# Shaping a nanobody against a bacterial response regulatory domain-containing protein

Target, a bacterial response regulatory domain-containing protein: MARILVIDDDIQICEMLSQMLQKEGFEVAYAENGIKAGRIYRAIFVDLVITDIIMPDKEGLETIVELRRDFPDIKIIAISGGGRVGPEPYLKMAKSMGAMFTFVKPIDRGELVDAIHKALGSEKK

Starting nanobody, numbered sequentially along its chain: DVQLQASGGGSVQAGGSLRLSCVASQNVFANALVGWYRQVPGSQRERVALIYKDITAYAGSVEGRFTISRDNAKNSIYLQMNNLKPEDSAVYYCRAHSDYDYWGQGTQVTVSS

Backbone model:
């Protein structure tokens, strides 16, 4: 039904989120970086992007900038978790840049699914 | 057309301070993801400090020692670098990234033991 693109360089995270979201009735694609994400977004219809924004040597915030530049109507949920730097300033930046919702890993399944539905506008009325 | 001019680099002993400046030829910092990046020869460029609107974020290796700031009236951003360490030696680049992507030419910082 709705198709979600997950961007995370950790394949185990991608697989975990894919299984979780597929059980909730979503189609899921994933990309290990923003370049591949842009190719997927251009090639298939994607309703929403979930992206990790704190990755060593990866540019998750810069990916948001580029995706919003190339696809102004793109819907984005940003996630972040344990790393060299606490996630809060980066999540605040992501929200300010247009991410609709933000989460700290580990991700609560129910909260994520609720946020996806709100982002897609699938609430009643 | 838009030029970012980075300056303020130099040589300093460990524990010292430097202040980098980046002046733009046009107003490009106000609504952009703005920051300082650094690169050591043979390595990928890495993020040092970012500012977007009123929000700042830093690499863990520089947090507490470096402060990014922006002066939109002067089309400038700055990086105050305190308590410098030899591992901070690199070429430092400023960037303004929005629907455009501008980079400064870089300024060399060298920290000796």
């Amino acid at each position: 039904m709705a198709r979600i693109l997950v961007i995370d360089d950790d394949i185990q995270i991608c697989e975990m989120l894919s299984q979780m979201l597929q059980k909730e009735g979503f189609e899921v694609a994933y990309a290990e970086n923003g370049i591949k994400a842009g190719r997927i977004y251009r090639a298939i219809f994607v309703d929403l992007v979930i992206t990790d924004i704190i990755m060593p040597d990866k540019e998750g915030l810069e990916t948001i900038v580029e995706l919003r530049r190339d696809f102004p109507d793109i819907k984005i949920i940003a996630i972040s978790g344990g790393g060299r730097v606490g996630p809060e300033p980066y999540l605040k930046m992501a929200k300010s840049m247009g991410a609709m919702f933000t989460f700290v890993k580990p991700i609560d399944r129910g909260e994520l699914v609720d946020a996806i539905h709100k982002a897609l506008g699938s609430e009643k009325k | 057309d838009v030029q970012l001019q980075a300056s303020g680099g130099g040589s300093v002993q460990a524990g010292g301070s430097l202040r980098l400046s980046c002046v733009a030829s046009q107003n490009v910092f106000a609504n952009a993801l703005v920051g300082w990046y650094r690169q050591v020869p043979g390595s990928q460029r890495e993020r040092v400090a970012l500012i977007y609107k009123d929000i700042t974020a830093y690499a863990g290796s520089v947090e507490g020692r470096f402060t990014i700031s922006r002066d939109n009236a002067k089309n400038s951003i700055y990086l105050q670098m305190n308590n410098l360490k030899p591992e901070d030696s690199a070429v430092y680049y400023c960037r303004a990234h929005s629907d455009y992507d501008y980079w400064g030419q870089g300024t060399q910082v060298t920290v000796s033991s």

All structures here were modelled, and the effects on binding are computed estimates that no experiment has tested.

## CDR3 and its neighbouring loops

The first mutant changed binder threonine 56 to serine in CDR2, and arginine 95 to lysine and aspartate 99 to valine in CDR3. Thr56 and Arg95 had only grazed the target, while Asp99 lay against target Arg69. Predicted affinity turned out essentially unchanged, and the starting design remained the parent sequence. Binder Ser98 and Val99 gained backbone hydrogen bonds to Arg69, perhaps offset by lost packing on target Met93 and Glu66.

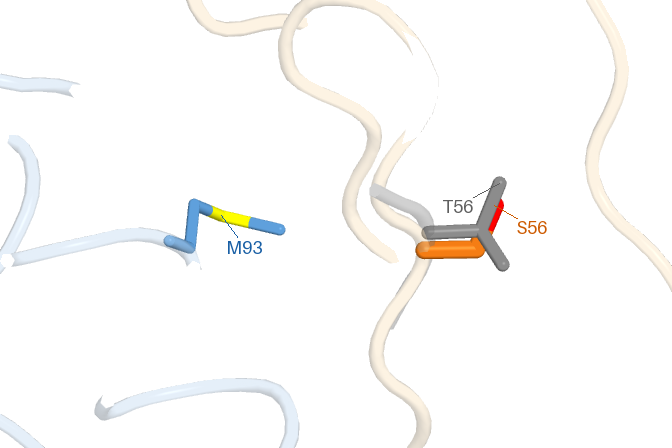
Threonine 56 to serine beside target Met93, with the old side chain gray, the new one orange and the target's residues blue. Here and below, any dashes link polar atoms that lie close in one sampled model; only those that persist from model to model count as bonds in the text.

Next came lysine 53 to arginine in CDR2, with histidine 97 to leucine and aspartate 99 to tyrosine in CDR3. Lys53 had brushed target Ser96, and His97 had rested on the target's helical Glu62, Val65 and Glu66. The best estimate was that binding stayed about the same, so nothing was kept. Leu97 preserved those contacts, while Arg53 and Tyr99 hydrogen-bonded to target Ser96 and Arg69, respectively, without evident benefit.

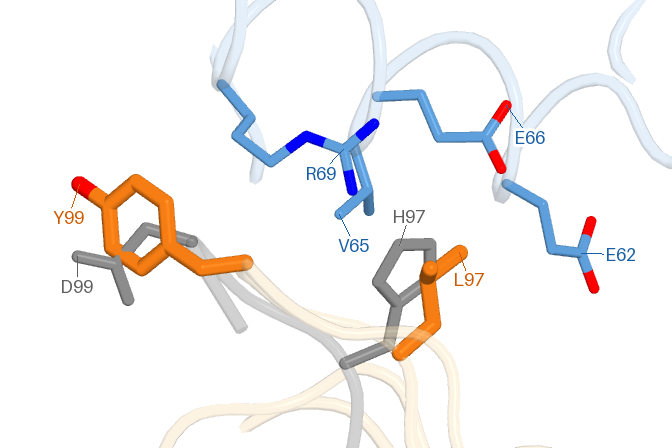
Histidine 97 to leucine and aspartate 99 to tyrosine, with target Glu62, Val65, Glu66 and Arg69.

Another mutant combined alanine 57 to aspartate, tyrosine 58 to leucine and histidine 97 to asparagine. In CDR2, Ala57 had touched target Tyr90 and Met93, and the Tyr58 backbone had hydrogen-bonded to Tyr90. This mutant was predicted to bind far less tightly than the parent sequence. No reliable bound structure emerged, though a charge beside hydrophobic residues was a plausible liability.

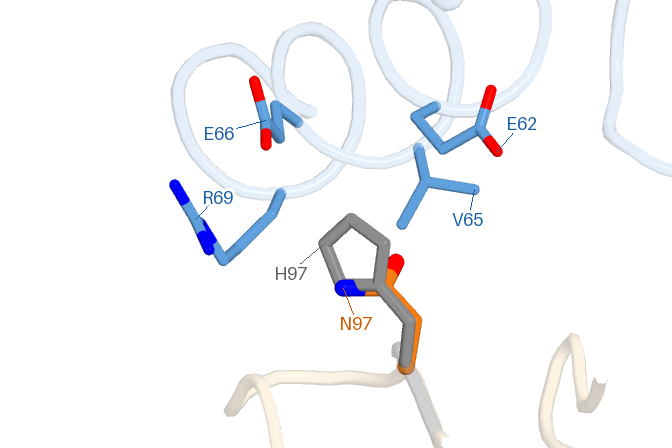
Histidine 97 to asparagine, laid onto the parent's pose, with target Glu62, Val65, Glu66 and Arg69.

Leucine 33 to tryptophan in CDR1 was paired with serine 98 to glutamate in CDR3. Leu33 had nestled against target Leu61, Glu62 and Val65, while Ser98 skimmed Val65 and Arg69. If these mutations were made, the binder was expected to bind far worse. Its placement became uncertain, possibly because tryptophan was too bulky for the space leucine had filled.

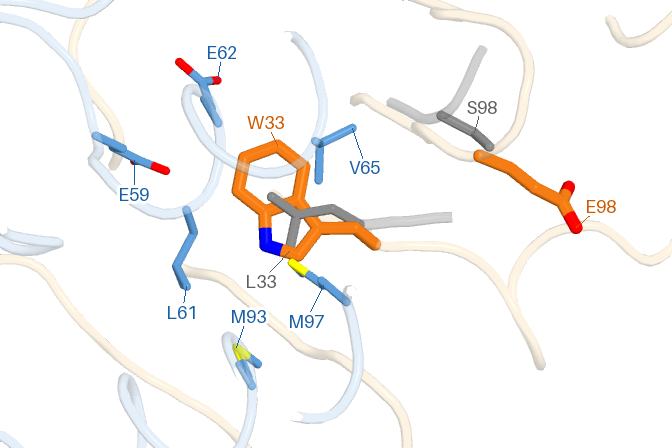
Leucine 33 to tryptophan and serine 98 to glutamate, with target Glu59, Leu61, Glu62, Val65, Met93 and Met97.

Alanine 57 to isoleucine and histidine 97 to phenylalanine revisited the binder residues facing target Tyr90 and Val65. Against the parent sequence, predicted binding was stronger, and both mutations were carried forward. Ile57 additionally reached target Pro89, Phe97 kept histidine's partners, and the binder backbone at 98 and 99 hydrogen-bonded to target Arg69. These bonds and the added hydrophobic surface may have outweighed losses that included hydrogen bonds from binder Tyr37 and Tyr58.

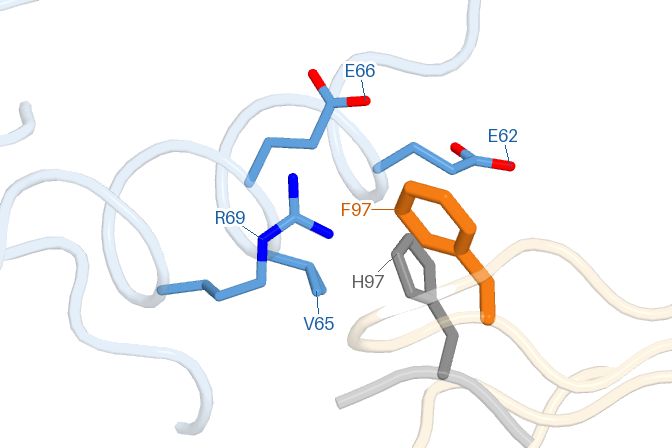
Histidine 97 to phenylalanine, with target Glu62, Val65, Glu66 and Arg69.

Valine 34 to alanine in CDR1 accompanied aspartate 99 to glutamine. Val34 had made no steady contact, and Asp99 had held target Arg69 through its backbone. With both in place, the modelled binder appeared to outbind the parent sequence, and replaced it. Gln99 kept the hydrogen bond and added packing against Arg69, a possible source of the gain. Ala34 made no lasting contact either, but could have acted indirectly.

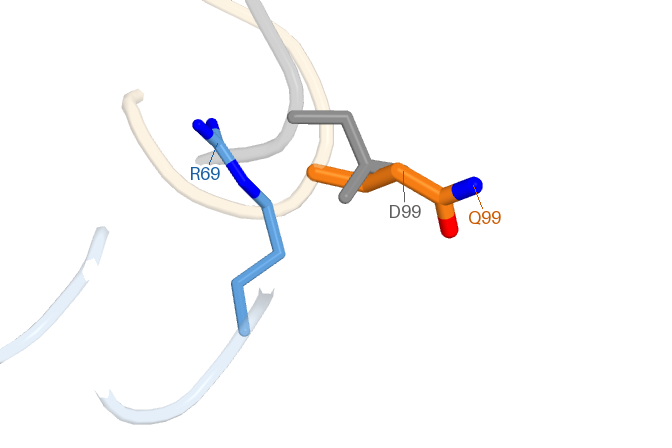
Aspartate 99 to glutamine, with target Arg69.

## CDR2 and CDR3 across the target's helices

Isoleucine 57 to aspartate and phenylalanine 97 to aspartate altered the binder side chains covering target Pro89, Tyr90 and Met93, and Glu62, Val65 and Glu66, respectively. Computed affinity turned out far lower. The complex could not be modelled with confidence, but both mutations removed hydrophobic surface, and Asp97 may have been repelled by the target's glutamates.

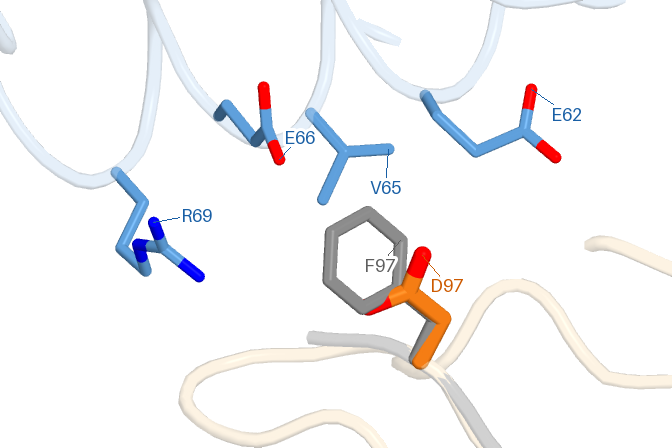
Phenylalanine 97 to aspartate, laid onto the parent's pose, with target Glu62, Val65, Glu66 and Arg69.

Tyrosine 52 to arginine in CDR2 came with serine 98 to methionine. Tyr52 had lain across target Met93, Ser96 and Met97, and the Ser98 backbone had bonded to Arg69. The prediction was that the pair greatly weakened binding. Arg52 still touched both methionines and hydrogen-bonded to Ser96, but CDR3 lost both backbone bonds to Arg69. That loss, or trading a ring for a charge beside the methionines, could explain the decline.

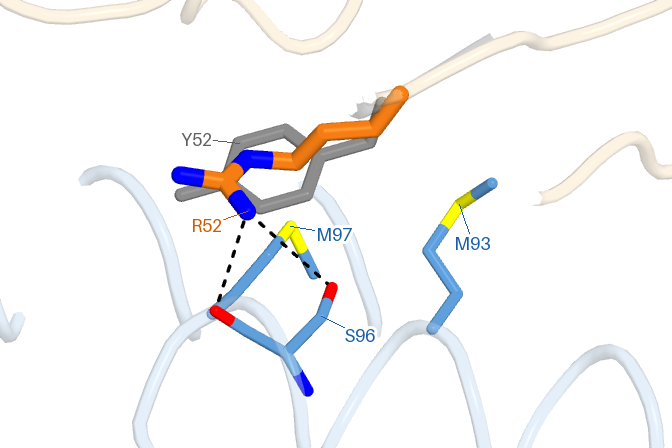
Tyrosine 52 to arginine, with target Met93, Ser96 and Met97.

Tyrosine 52 to threonine and serine 98 to isoleucine changed the same binder sites, alongside arginine 95 to phenylalanine. In the parent sequence, Arg95 now formed a salt bridge with target Glu62. This mutant was computed to bind far less tightly. It had no dependable docking position; losing either the ring at 52 or the charge at 95 could have contributed.

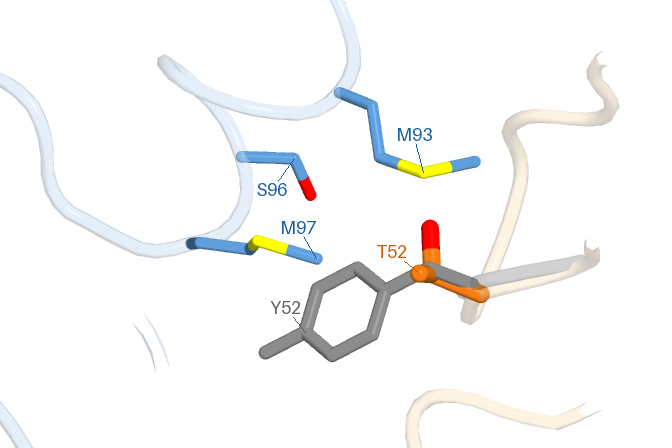
Tyrosine 52 to threonine, laid onto the parent's pose, with target Met93, Ser96 and Met97.

Tyrosine 52 to threonine then joined isoleucine 57 to proline and glutamine 99 to glutamate. The first two binder residues had shared target Met93, while Gln99 held Arg69. With these changes made, the binder was expected to bind much worse. Its contacts were unresolved, but threonine offered less packing surface, and proline may have distorted the CDR2 backbone.

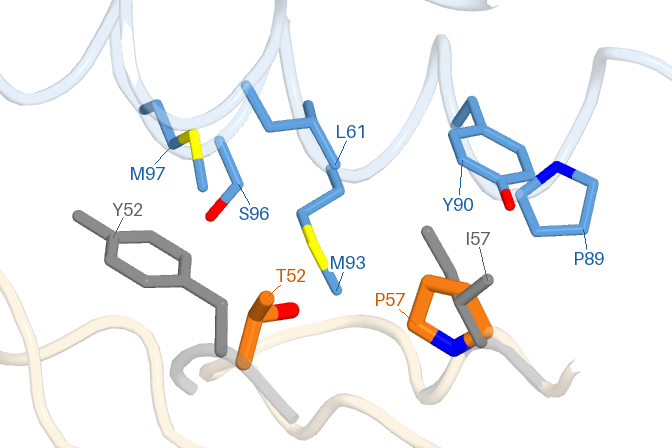
Isoleucine 57 to proline and tyrosine 52 to threonine, laid onto the parent's pose, with target Leu61, Pro89, Tyr90, Met93, Ser96 and Met97.

## The surface around target Val65 and Met93

Leucine 33 to methionine and phenylalanine 97 to arginine replaced two binder residues that both touched target Glu62 and Val65. Compared with the parent sequence, predicted binding was far weaker. No trustworthy arrangement was found. Although arginine might seem suited to the nearby glutamates, hydrophobic fit may have mattered more than complementary charge.

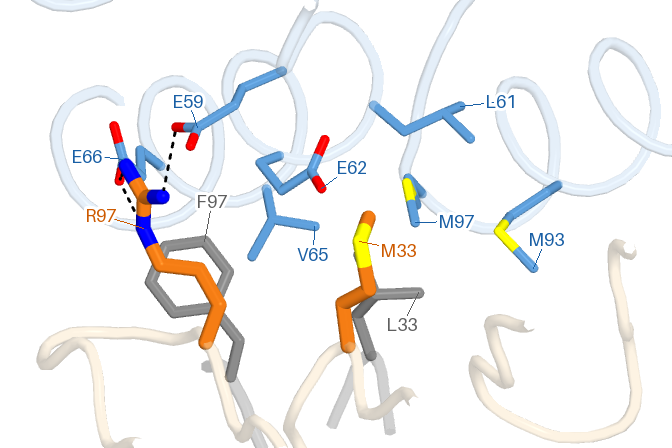
Leucine 33 to methionine and phenylalanine 97 to arginine, with target residues including Leu61, Glu62, Val65 and Glu66.

Lysine 53 to arginine was combined with isoleucine 57 to alanine. Lys53 had grazed target Ser96, and Ile57 had covered Pro89, Tyr90 and Met93. The modelled binder appeared roughly to match the parent sequence, which was retained. Ala57 kept only Tyr90, but Arg53 bonded to the Ser96 backbone and binder Leu50 settled against Met93. Isoleucine therefore seemed dispensable, at least with these compensations.

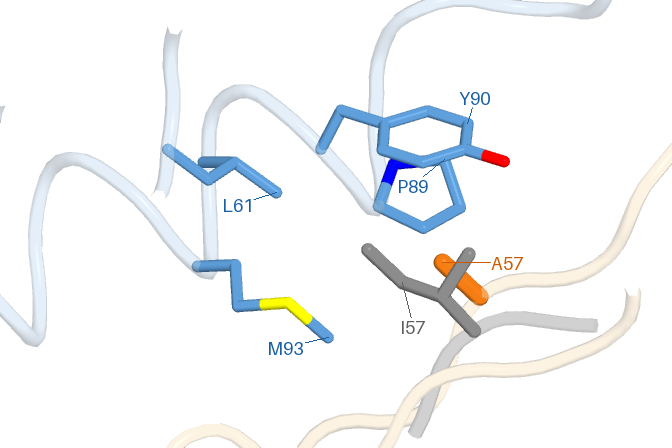
Isoleucine 57 to alanine, with target Leu61, Pro89, Tyr90 and Met93.

The following mutant carried leucine 33 to histidine, tyrosine 52 to alanine and lysine 53 to arginine. Leu33 had touched target Leu61, Glu62, Val65 and Met97, sharing Met97 with binder Tyr52. Predicted affinity came out much lower. His33 retained only Val65 and Met97, Ala52 only Met93, and binder Arg95 lost its salt bridge. A new bridge from binder Asp101 to target Arg69 apparently could not make up for these losses.

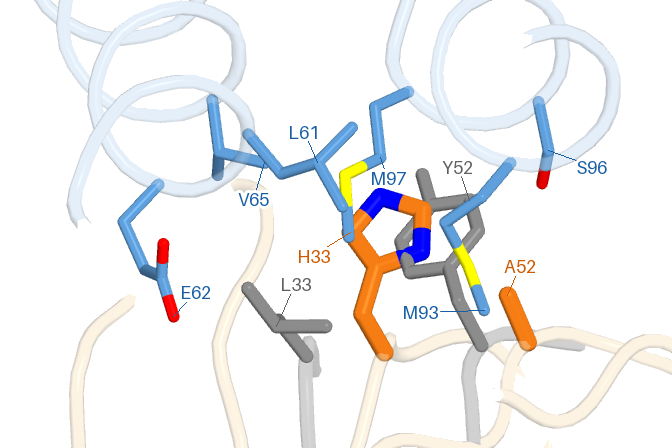
Leucine 33 to histidine and tyrosine 52 to alanine, with target Leu61, Glu62, Val65, Met93, Ser96 and Met97.

Threonine 56 to glycine was tried with phenylalanine 97 to aspartate. Thr56 had skimmed target Pro89 and Met93, whereas Phe97 pressed against Glu62, Val65 and Glu66. The estimate was that binding weakened sharply. Asp97 kept Val65 and formed a salt bridge with target Arg69, but left both glutamates, consistent with charge repulsion. Binder Arg95 lost its salt bridge and Gln99 its hydrogen bond; glycine's flexibility may also have contributed.

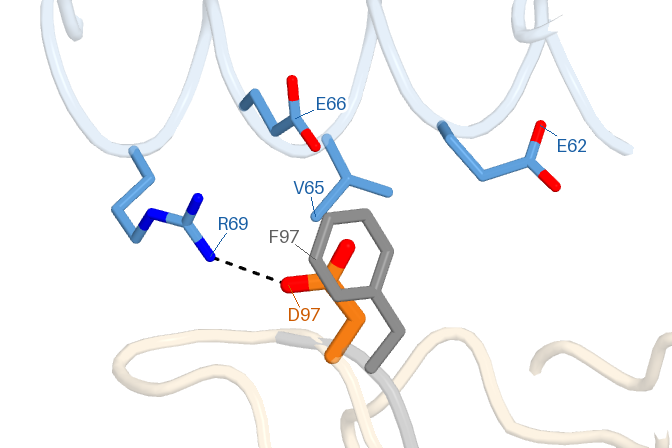
Phenylalanine 97 to aspartate, with target Glu62, Val65, Glu66 and Arg69.

## CDR2 against target Tyr90 and the methionines

Tyrosine 52 to alanine and isoleucine 57 to leucine changed two binder residues resting on target Met93. This mutant was predicted to bind far less tightly than the parent sequence. Leu57 kept isoleucine's partners, but Ala52 lost target Ser96, and both CDR3 backbone bonds to Arg69 disappeared. The missing aromatic ring was the likelier cause, although it was not tested alone.

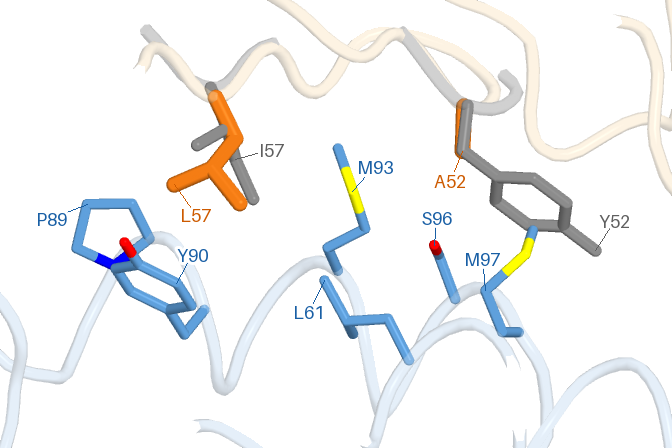
Isoleucine 57 to leucine and tyrosine 52 to alanine, with target Leu61, Pro89, Tyr90, Met93, Ser96 and Met97.

Leucine 50 to tyrosine, tyrosine 52 to phenylalanine and isoleucine 57 to alanine were made together in CDR2. Leu50 had scarcely reached target Leu61 and Met93, while the other two lay against Met93. Given these mutations, the binder was expected to bind better, and it became the parent sequence. Tyr50 contacted target Leu61, Glu62, Tyr90 and Met93 and hydrogen-bonded to Glu62. Phe52 kept tyrosine's partners, and binder Tyr58 regained its backbone bond to Tyr90, though Ser98 lost its bond to Arg69. The larger ring at 50 plausibly filled space between the helices, but its contribution was not isolated.

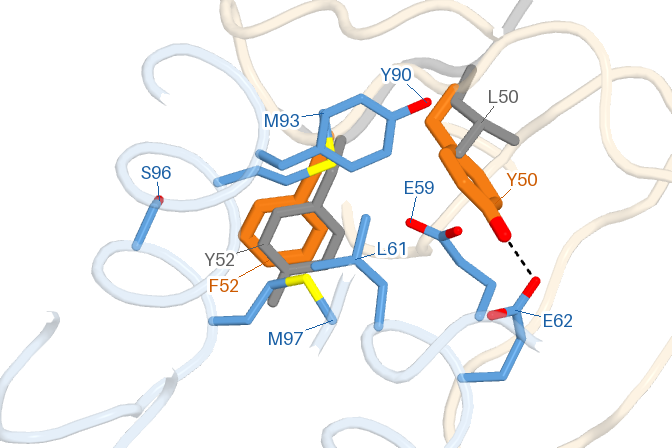
Tyrosine 52 to phenylalanine and leucine 50 to tyrosine, with target residues including Leu61, Glu62, Tyr90, Met93 and Met97.

Tyrosine 50 to arginine and phenylalanine 97 to serine replaced two binder rings that shared target Glu62. Relative to the parent sequence, computed binding was much weaker. The binder could not be placed reliably. Any attraction between arginine and Glu62 was presumably too small to repay the lost hydrophobic packing.

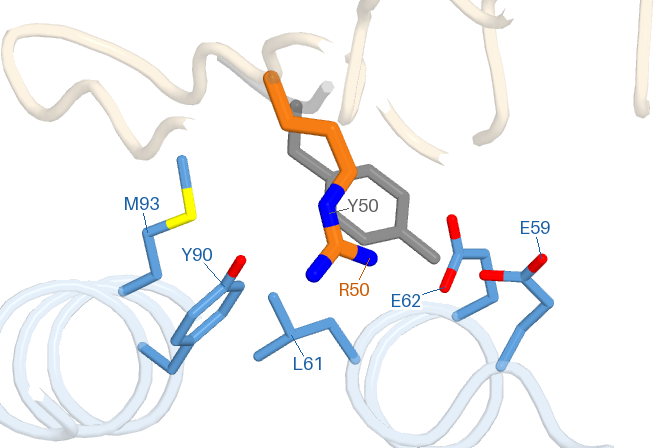
Tyrosine 50 to arginine, with target Glu59, Leu61, Glu62, Tyr90 and Met93.

Isoleucine 51 to valine, lysine 53 to glutamine and alanine 57 to tyrosine formed another CDR2 mutant. Ile51 and Lys53 had lightly touched target Met93 and Ser96, respectively, and Ala57 had sat against Pro89 and Tyr90. In the prediction, this binder appeared to fall far short of the parent sequence. No convincing complex was available to explain why, though Tyr57 may have crowded the interface.

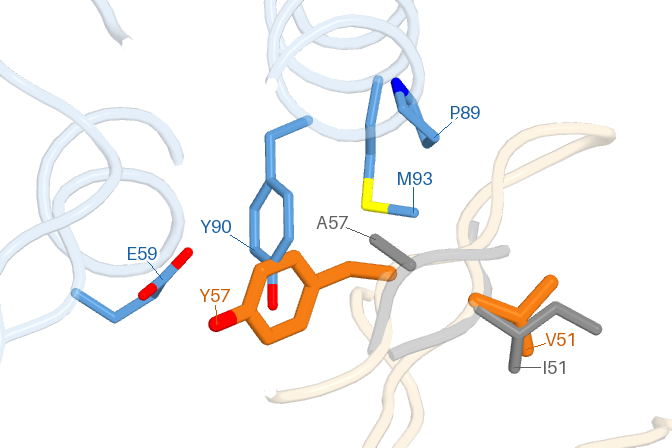
Alanine 57 to tyrosine and isoleucine 51 to valine, laid onto the parent's pose, with target Glu59, Pro89, Tyr90 and Met93.

## The whole interface

The best design carried valine 34 to alanine, leucine 50 to tyrosine, tyrosine 52 to phenylalanine, histidine 97 to phenylalanine and aspartate 99 to glutamine; position 57 had returned to alanine. It was predicted to bind far better than the starting nanobody, with moderate confidence in the modelled interface.

Final sequence: DVQLQASGGGSVQAGGSLRLSCVASQNVFANALAGWYRQVPGSQRERVAYIFKDITAYAGSVEGRFTISRDNAKNSIYLQMNNLKPEDSAVYYCRAFSQYDYWGQGTQVTVSS

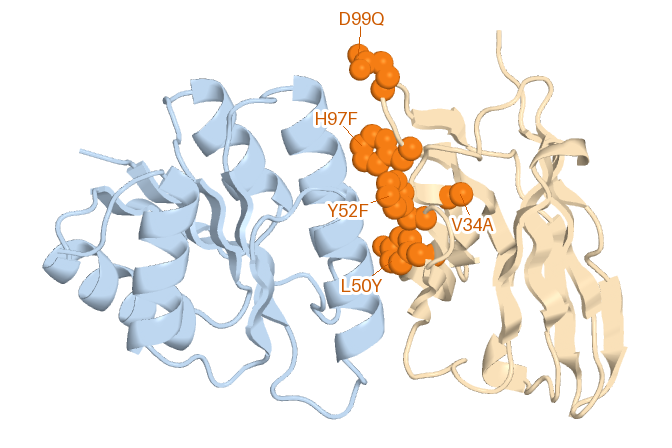
The final complex, with the target pale blue, the binder pale orange and side chains that differ from the start as orange spheres.

The predictions favored hydrophobic coverage of the target's helices by binder Leu33, Tyr50, an aromatic ring at 52 and Phe97, although histidine and leucine were also tolerated at 97. Binder Ile55 added packing on target Lys92 and Met93, and alanine or isoleucine suited position 57. Polar contacts centred on target Glu62, which received hydrogen bonds from binder Tyr37 and Tyr50 and a salt bridge from Arg95. Framework Arg47 bonded to the backbone of target Met55 and Pro56. Binder position 99, near target Arg69, accepted several side chains, with glutamine in the best design.

The predictions disfavored mutants that replaced binder Leu33 or Ser98, removed the ring at 52, put a charged or small polar residue at 97, placed arginine at 50, or introduced aspartate, proline or tyrosine at 57. Because every mutant carried several mutations, these preferences remained inferences. Together they favored close hydrophobic packing around a well-bonded target Glu62 over adding charges at that packing's expense.